# Fitting a nanobody to an HTH HARE-type domain

How can a binder cover greasy side chains while satisfying the charged and polar groups around them? That is the problem at this site on an HTH HARE-type domain-containing protein from Pseudonocardiaceae, where leucine, tryptophan and phenylalanine lie among glutamates and asparagines.

Target: MAETLTAQEVAQWMANQVSEHGELYQEDALHLIEKNFGEEFTEQKDNGSWGIASAVLKAFTSLTTETVVWVKGERYWRPREDGDAPGRSQDA

Starting nanobody: QVQLVESGGGLVQPGGSLRLSCAASGFTSNDFVMGWFRQDPGKEREFVAALNWYFGSTAYADSVKGRFTISRDNAKNTLYLQMNNPKPEDTAVYYCARLERLKISEEAEEYDYWGQGTQVTVSS

Predicted structure:
């Protein structure tokens, strides 16, 4: 009957945004997820701010372990490059 | 110019079939849902079926499930409604609608764009 979206589908959409656009800023992703998929894929974090739901982030990280890095200083994801340090997080 | 144009309506006998088409043009968004609604004179628009263009998932009203099939042709930006085994109760004006988000809604007022409608009449 009614469509039920999953964290995995939202995470796949995030991965596609990174591959199509070469970057995905966290604040942009948050707004687009709320708009396109609904607030159930967002959550209030321990510091009171709103962010992407943990289930979505976990699925996204799992899908993109070898292909996407997080640039912590500028708070965005991009495709992994040959010169990147091991692991998910990179300095700007 | 943003447009949704329905075609394929007409007279059909019970037990027959009819395919409705909805050609979309002028849109720039890639993230959308498209659907079909129908309306009898004097009644509110009723959800028939919708398709999440991004994921390919679909939803149907219980009254048409198993008889109607929604589908698409990405190359032509065209949505279809295949109406098999229609009943007199399916007589209505059928509207194509587009929703600029990626979650299907059965609420007509949430849809952003509408076609002009095409009449389907199921005779006895």

Every structure here, and every gain, loss or tie, is a computed estimate rather than a measurement. Numbering is sequential along each chain, with no antibody scheme, and all swaps are in the binder.

At the start, the binder's CDR2 loop lays Y54 against target W13 and F55 against target L5, E9 and F37. Its CDR3 loop meets target N36, F37 and E40, and both loops hydrogen-bond to target E3.

## Candidate 1: L102I

What does L102I do to complex formation with the target?

Result: Complex formation is predicted to be strongly favoured over the start.

In CDR3, L102 rests against target N36 and F37 and pairs backbones with N36. Isoleucine keeps these contacts, reaches target W13 and adds a backbone hydrogen bond to N36, while binder E100 gains one to target K35. Branching nearer the backbone probably suits this spot. The swap is carried forward.

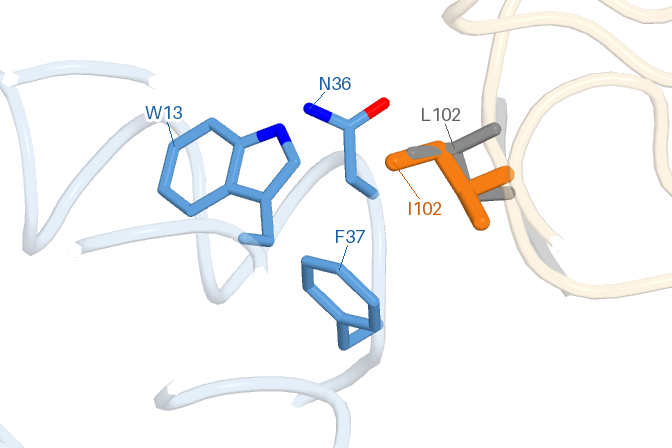
L102I, with the old side chain gray, the new one orange, and target W13, N36 and F37 blue. The close-ups each come from a single predicted structure, whose polar contacts are dashed; the discussion ignores those that don't recur across predictions.

## Candidate 2: M34L and A59T

Do M34L and A59T leave the target bound more firmly than the best design so far does?

Result: Yes, more firmly, by prediction.

Position 34 in CDR1 makes no lasting target contact before or after. In CDR2, T59 now grazes target M1 and E3, and binder K103 gains contact with target F37. These small changes do not clearly explain the gain. Both swaps are kept.

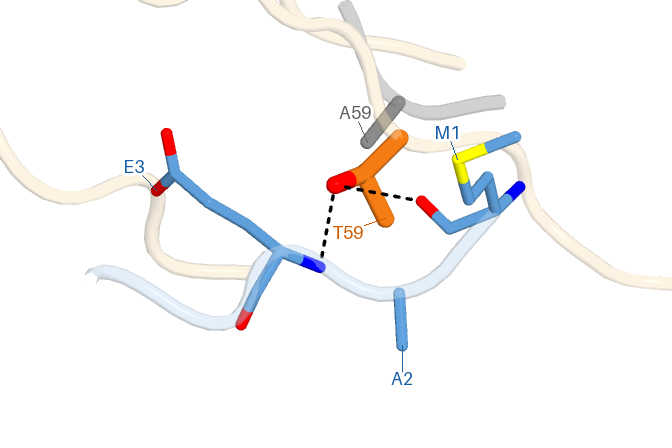
A59T beside target M1, A2 and E3.

## Candidate 3: E100D

Does E100D leave binding better or worse than in the best design so far?

Result: Neither; predicted binding looks about equal.

Either acid at this CDR3 position makes the backbone hydrogen bond to target K35, so side-chain length seems to matter little. E100 stays.

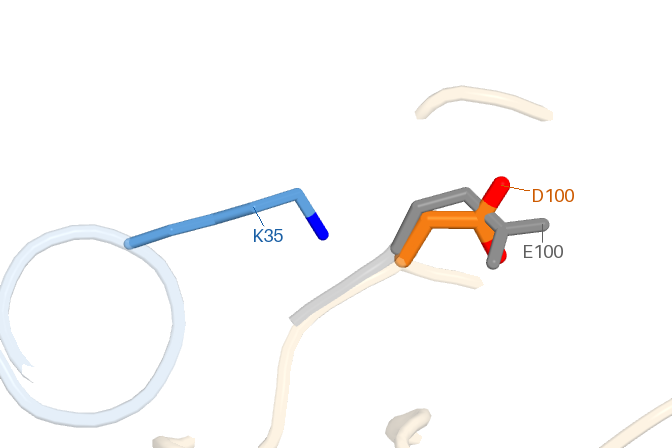
E100D beside target K35.

## Candidate 4: T59A

True or false: with T59A, the binder no longer binds as well as the best design so far?

Result: False; it is predicted to bind just as well.

Alanine, like threonine, only brushes the target's first residues. Since undoing A59T has no clear cost, M34L probably accounts for the earlier gain, perhaps through the nanobody's own packing. T59 stays.

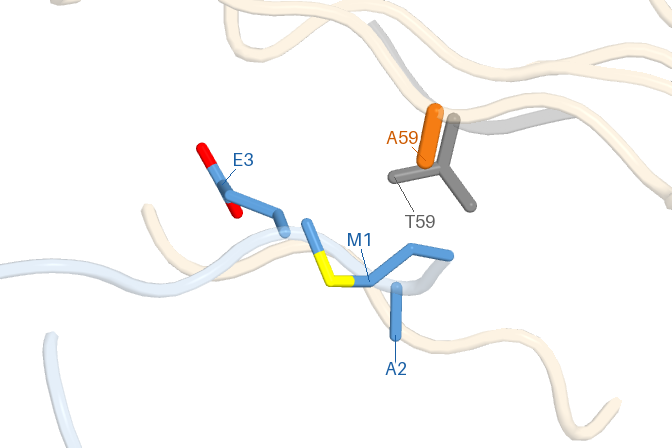
T59A beside target M1, A2 and E3.

## Candidate 5: F55W and I104L

Gain, loss or no change from F55W with I104L?

Result: A large predicted loss.

W55 keeps phenylalanine's contacts with target E9 and F37 and adds L5. In CDR3, L104 holds target E3 as isoleucine does, and binder D31 and R101 gain contacts with target N36. The contacts do not explain the loss, and the pair is dropped.

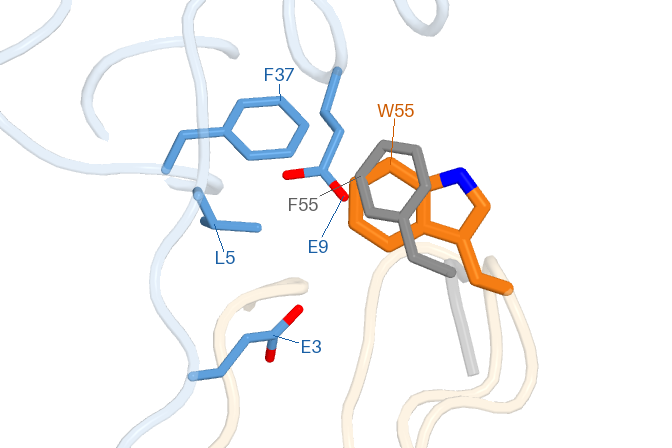
F55W among target E3, L5, E9 and F37.

## Candidate 6: D31H and Y54L

How do D31H and Y54L affect complex formation?

Result: It is predicted to be strongly disfavoured.

In the best design so far, D31 in CDR1 skims target W13 and N36, while Y54 lies against W13 and hydrogen-bonds to target N16. The candidate cannot be placed reliably on the target. Losing tyrosine's ring and hydroxyl is a plausible cause, though D31H may contribute. Neither is kept.

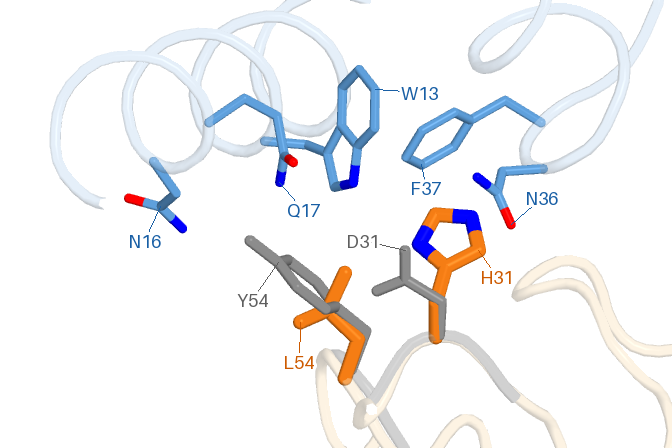
D31H and Y54L laid onto the earlier design's pose, near target W13, N16 and N36.

## Candidate 7: T58M and I104Y

Is the target held more firmly with T58M and I104Y than by the best design so far?

Result: No, less firmly, according to the prediction.

Y104 touches target A2 and E3 but lacks isoleucine's backbone hydrogen bond to E3. Position 58 in CDR2 goes from no lasting contact to grazing E3. The lost bond may outweigh added packing by binder F55 on target L5 and binder I102 on target W13. Both swaps are set aside.

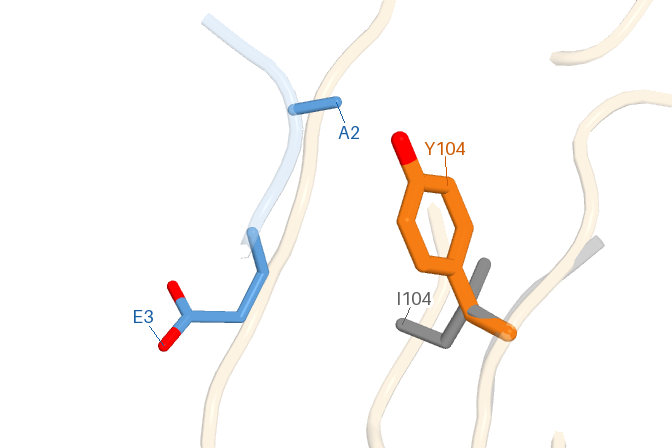
I104Y beside target A2 and E3.

## Candidate 8: V33T and S57F

With V33T and S57F, is binding better or worse than in the best design so far?

Result: Better, as modelled.

In CDR2, S57 hydrogen-bonds to target E3, whereas F57 spreads across E3, T4, L5 and E9. Position 33 in CDR1 stays out of steady contact. Binder N52 and I104 lose their hold on E3, but binder D31 engages target N36 and binder F55 reaches L5. Broad ring packing may repay the lost hydrogen bonds, although neither swap is tested alone. Both are carried forward.

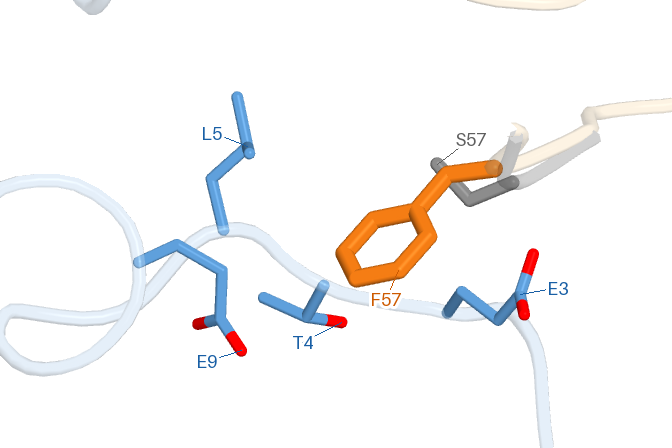
S57F beside target E3, T4, L5 and E9.

## Candidate 9: D31E and Y54D

True or false: D31E with Y54D weakens binding relative to the best design so far?

Result: True; it is predicted to bind far less well.

Binder D31 now hydrogen-bonds to target W13 and N36, and Y54 contacts target W13 and N16. The candidate has no dependable pose. A longer acid at 31 may overshoot its partners, and aspartate at 54 offers no ring to cover W13. Both are discarded.

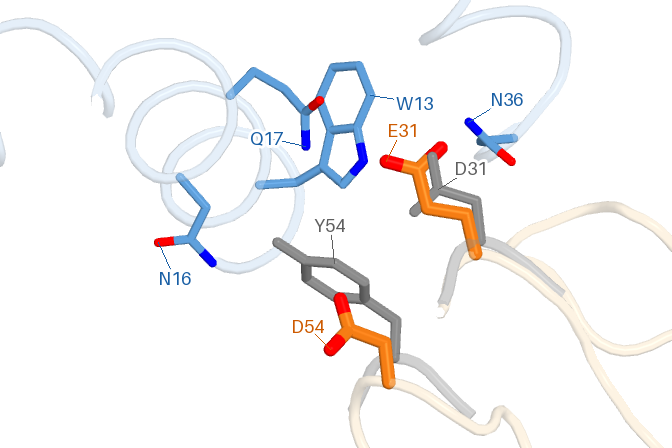
D31E and Y54D laid onto the earlier design's pose, near target W13, N16 and N36.

## Candidate 10: I102H

Gain, loss or no change from I102H?

Result: A large computed loss.

Binder I102 sits against target L5, N36 and F37 and makes backbone hydrogen bonds with N36. With histidine, no convincing complex emerges. A polar ring probably fits this greasy spot poorly, and I102 stays.

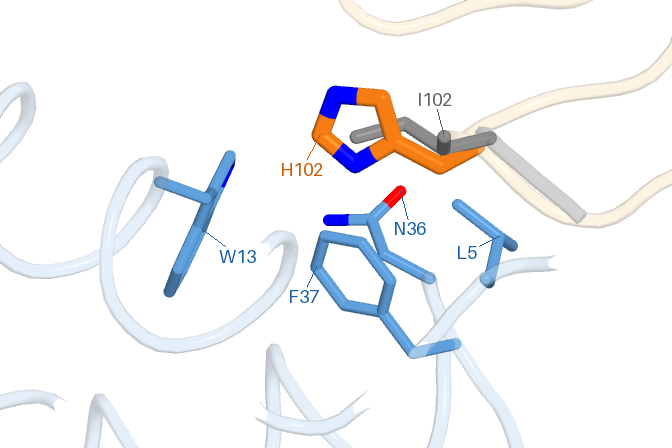
I102H laid onto the earlier design's pose, among target L5, W13, N36 and F37.

## Candidate 11: G56H and F57V

What do you expect G56H and F57V to do to complex formation?

Result: It is predicted to be heavily disfavoured.

V57 keeps contact with target E3 but gives up T4, L5 and E9, and binder I102 also loses L5. Next door in CDR2, G56 grazes E3, while H56 makes no stable contact. Reduced packing could explain the loss, but so could replacing glycine. Neither swap is kept.

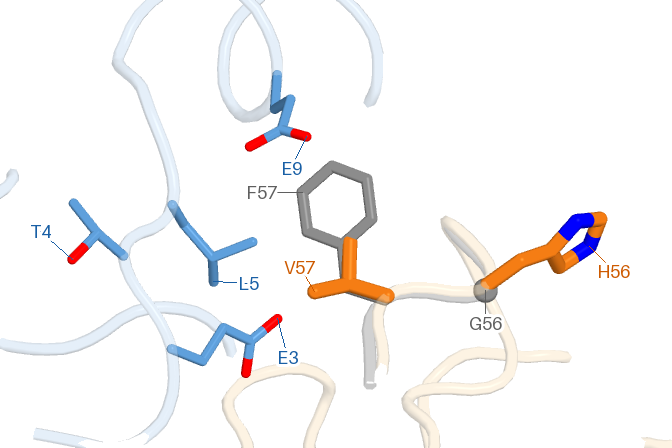
F57V and G56H beside target E3, T4, L5 and E9.

## Candidate 12: G56F

Does G56F leave the target bound more firmly than the best design so far does?

Result: No, far less firmly, by prediction.

G56 hardly touches target E3, yet with phenylalanine the binder's placement becomes uncertain. Glycine allows backbone angles that other residues resist, so the loop may need it to turn, which would also fit candidate 11. G56 stays.

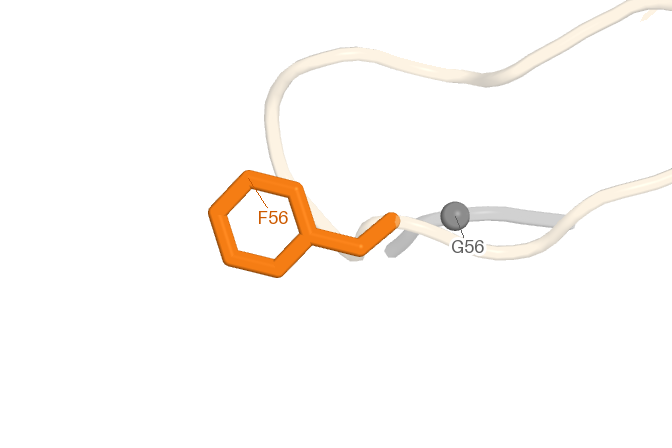
G56F, with no target residue close enough to be drawn.

## Candidate 13: Y54I and K103F

With Y54I and K103F, does the binder hold the target better or worse than the best design so far does?

Result: Far worse, as computed.

In CDR3, K103 lies along target L5 and F37, pairs backbones with N36 and forms a salt bridge with E40. Phenylalanine cannot supply that charge, nor can isoleucine at 54 offer tyrosine's hydroxyl to target N16. Either could be why no reliable pose is found. Both are dropped.

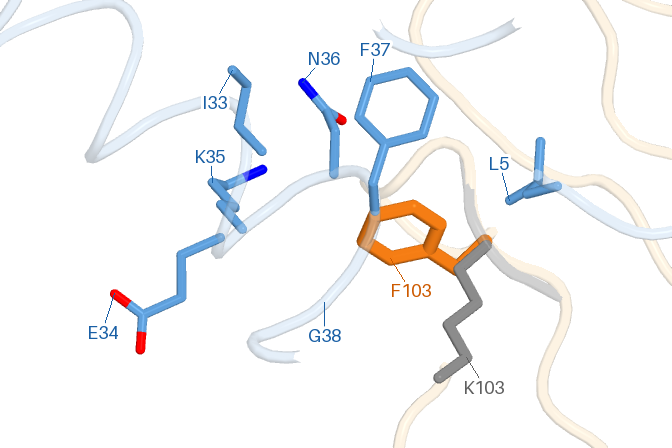
K103F laid onto the earlier design's pose, near target L5, N36 and F37.

## Candidate 14: Y54R

True or false: with Y54R, the binder no longer matches the best design so far?

Result: True; predicted binding is much weaker.

Arginine can donate hydrogen bonds, but it yields no trustworthy pose. As the paired swaps to leucine, aspartate and isoleucine also suggest, target W13 and N16 seem to prefer an aromatic ring with a polar tip. Y54 stays.

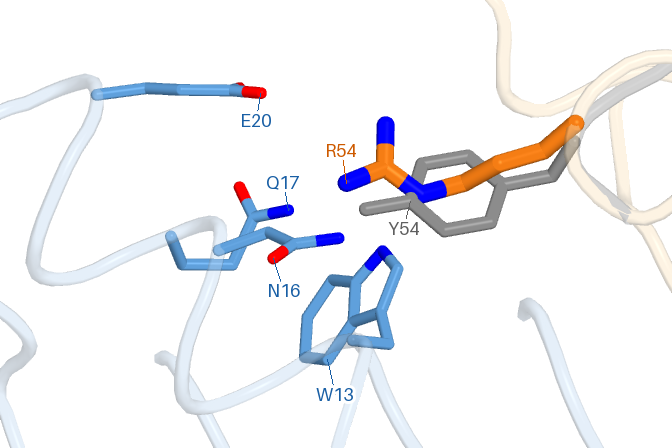
Y54R laid onto the earlier design's pose, near target W13, N16, Q17 and E20.

## Candidate 15: R101S and K103R

Gain, loss or no change from R101S with K103R?

Result: A large loss is predicted.

In CDR3, R101 leans on target N36, and K103 pairs with target E40. The candidate's contacts are uncertain. Serine may be too short to reach N36, or arginine's broad tip may not fit where lysine does, despite the equal charge. Neither is kept.

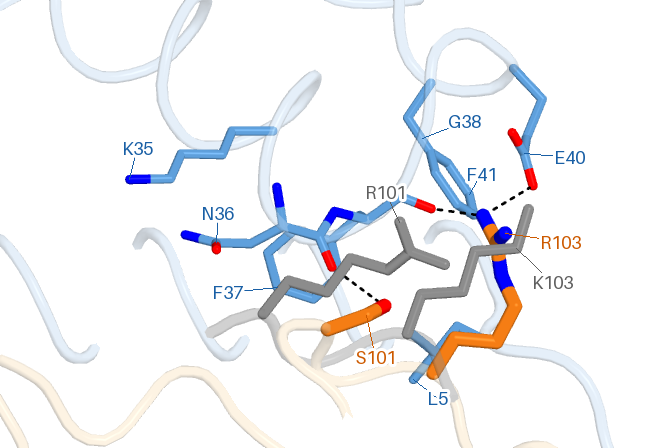
K103R and R101S near target L5, N36, F37 and E40.

## Candidate 16: F57L and R101V

How does complex formation respond to F57L with R101V?

Result: It is predicted to be strongly disfavoured.

L57 retains target L5 but loses E3, T4 and E9. V101 keeps contact with target N36 and adds K35, yet binder D31 lets go of N36 and binder E100 loses its bond to K35. Either swap could be responsible, and both are dropped.

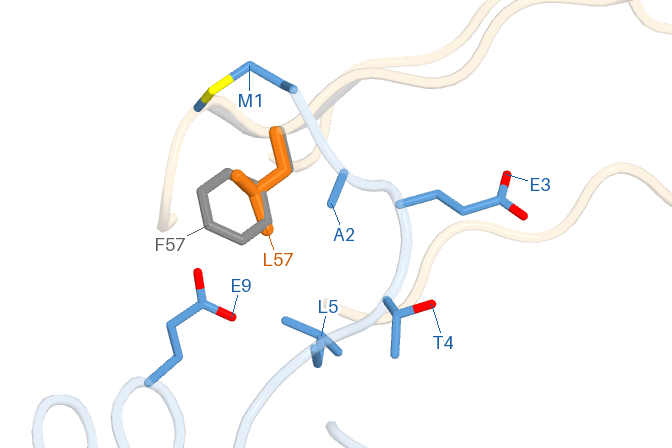
F57L beside target E3, T4, L5 and E9.

## Candidate 17: F55H

Is the target held more firmly with F55H than by the best design so far?

Result: No, much less firmly, as modelled.

Binder F55 covers target L5, E9 and F37, while histidine gives no credible pose. Its smaller, more polar ring probably suits this patch poorly. Tryptophan also loses in a pair, so size may matter along with greasiness. F55 stays.

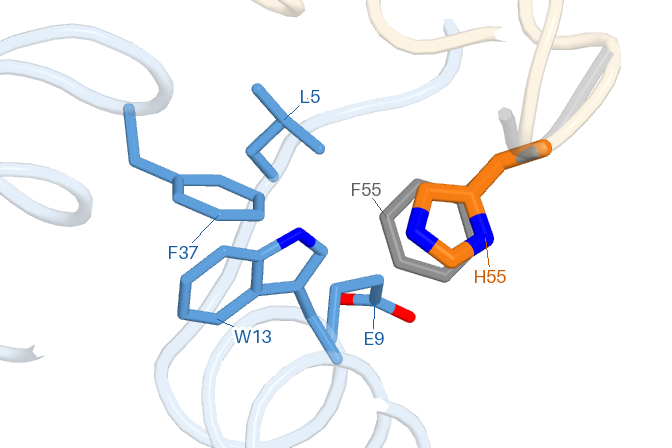
F55H laid onto the earlier design's pose, among target L5, E9, W13 and F37.

## Candidate 18: I102F

Does I102F leave binding better or worse than in the best design so far?

Result: Far worse, by prediction.

Isoleucine's fit against target L5, N36 and F37 gives way to an uncertain placement. Leucine, histidine and phenylalanine all fare worse here, which suggests that shape matters and hydrophobicity alone is not enough. I102 stays.

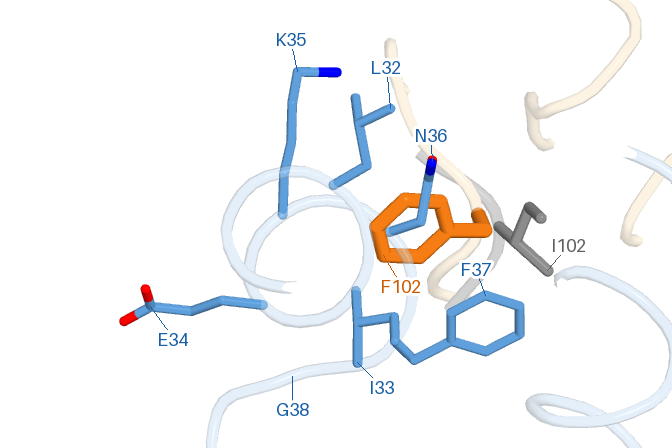
I102F laid onto the earlier design's pose, near target K35, N36 and F37.

## Candidate 19: D31E and N52L

True or false: with D31E and N52L, the binder no longer binds as well as the best design so far?

Result: True; it is expected to bind far less well.

Binder D31 hydrogen-bonds to target W13 and N36, whereas N52 in CDR2 only brushes target L5. The candidate has no reliable pose. Glutamate may misplace those bonds, or leucine may disturb CDR2's shape. Neither is kept.

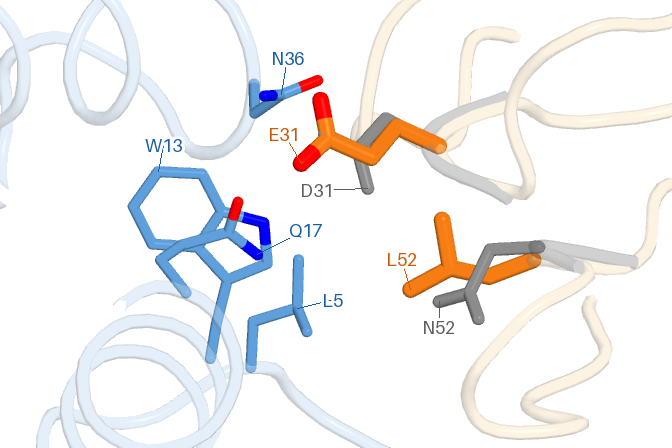
D31E and N52L laid onto the earlier design's pose, near target L5, W13 and N36.

## What this target wants from a binder

The best design overall is candidate 8: QVQLVESGGGLVQPGGSLRLSCAASGFTSNDFTLGWFRQDPGKEREFVAALNWYFGFTTYADSVKGRFTISRDNAKNTLYLQMNNPKPEDTAVYYCARLERIKISEEAEEYDYWGQGTQVTVSS

It carries V33T, M34L, S57F, A59T and L102I. It is predicted to bind far better than the start, with a confidently modelled interface.

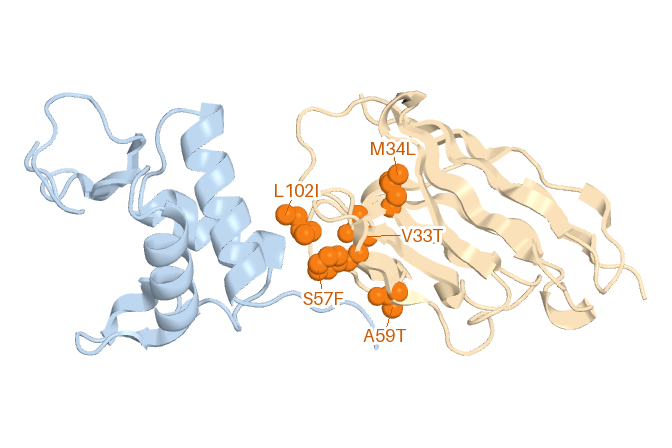
The final complex, with the target pale blue, the binder pale orange and the side chains that differ from the start as orange spheres.

The predictions favour closely fitted hydrophobic cover around target L5 and F37: isoleucine at binder position 102 and phenylalanine at 55 and, on the evidence of paired swaps, at 57. Beside these, they favour tyrosine at 54 to meet target W13 and N16.

Polar contacts complete the modelled interface. Binder I102 and K103 pair backbones with target N36, K103 bridges to target E40, and binder D31 and R101 also meet N36. A short acid at 31, arginine at 101 and lysine at 103 are the safer choices, though each is changed only in pairs. Binder T58 and E100 add backbone hydrogen bonds to target E3 and K35, respectively. Position 100 accepts either acid, and 59 accepts alanine or threonine.

The predictions argue against rings at 102, histidine at 55, non-aromatic residues at 54 and bulk in place of G56. They favour the fit of each side chain over simply adding size or contacts.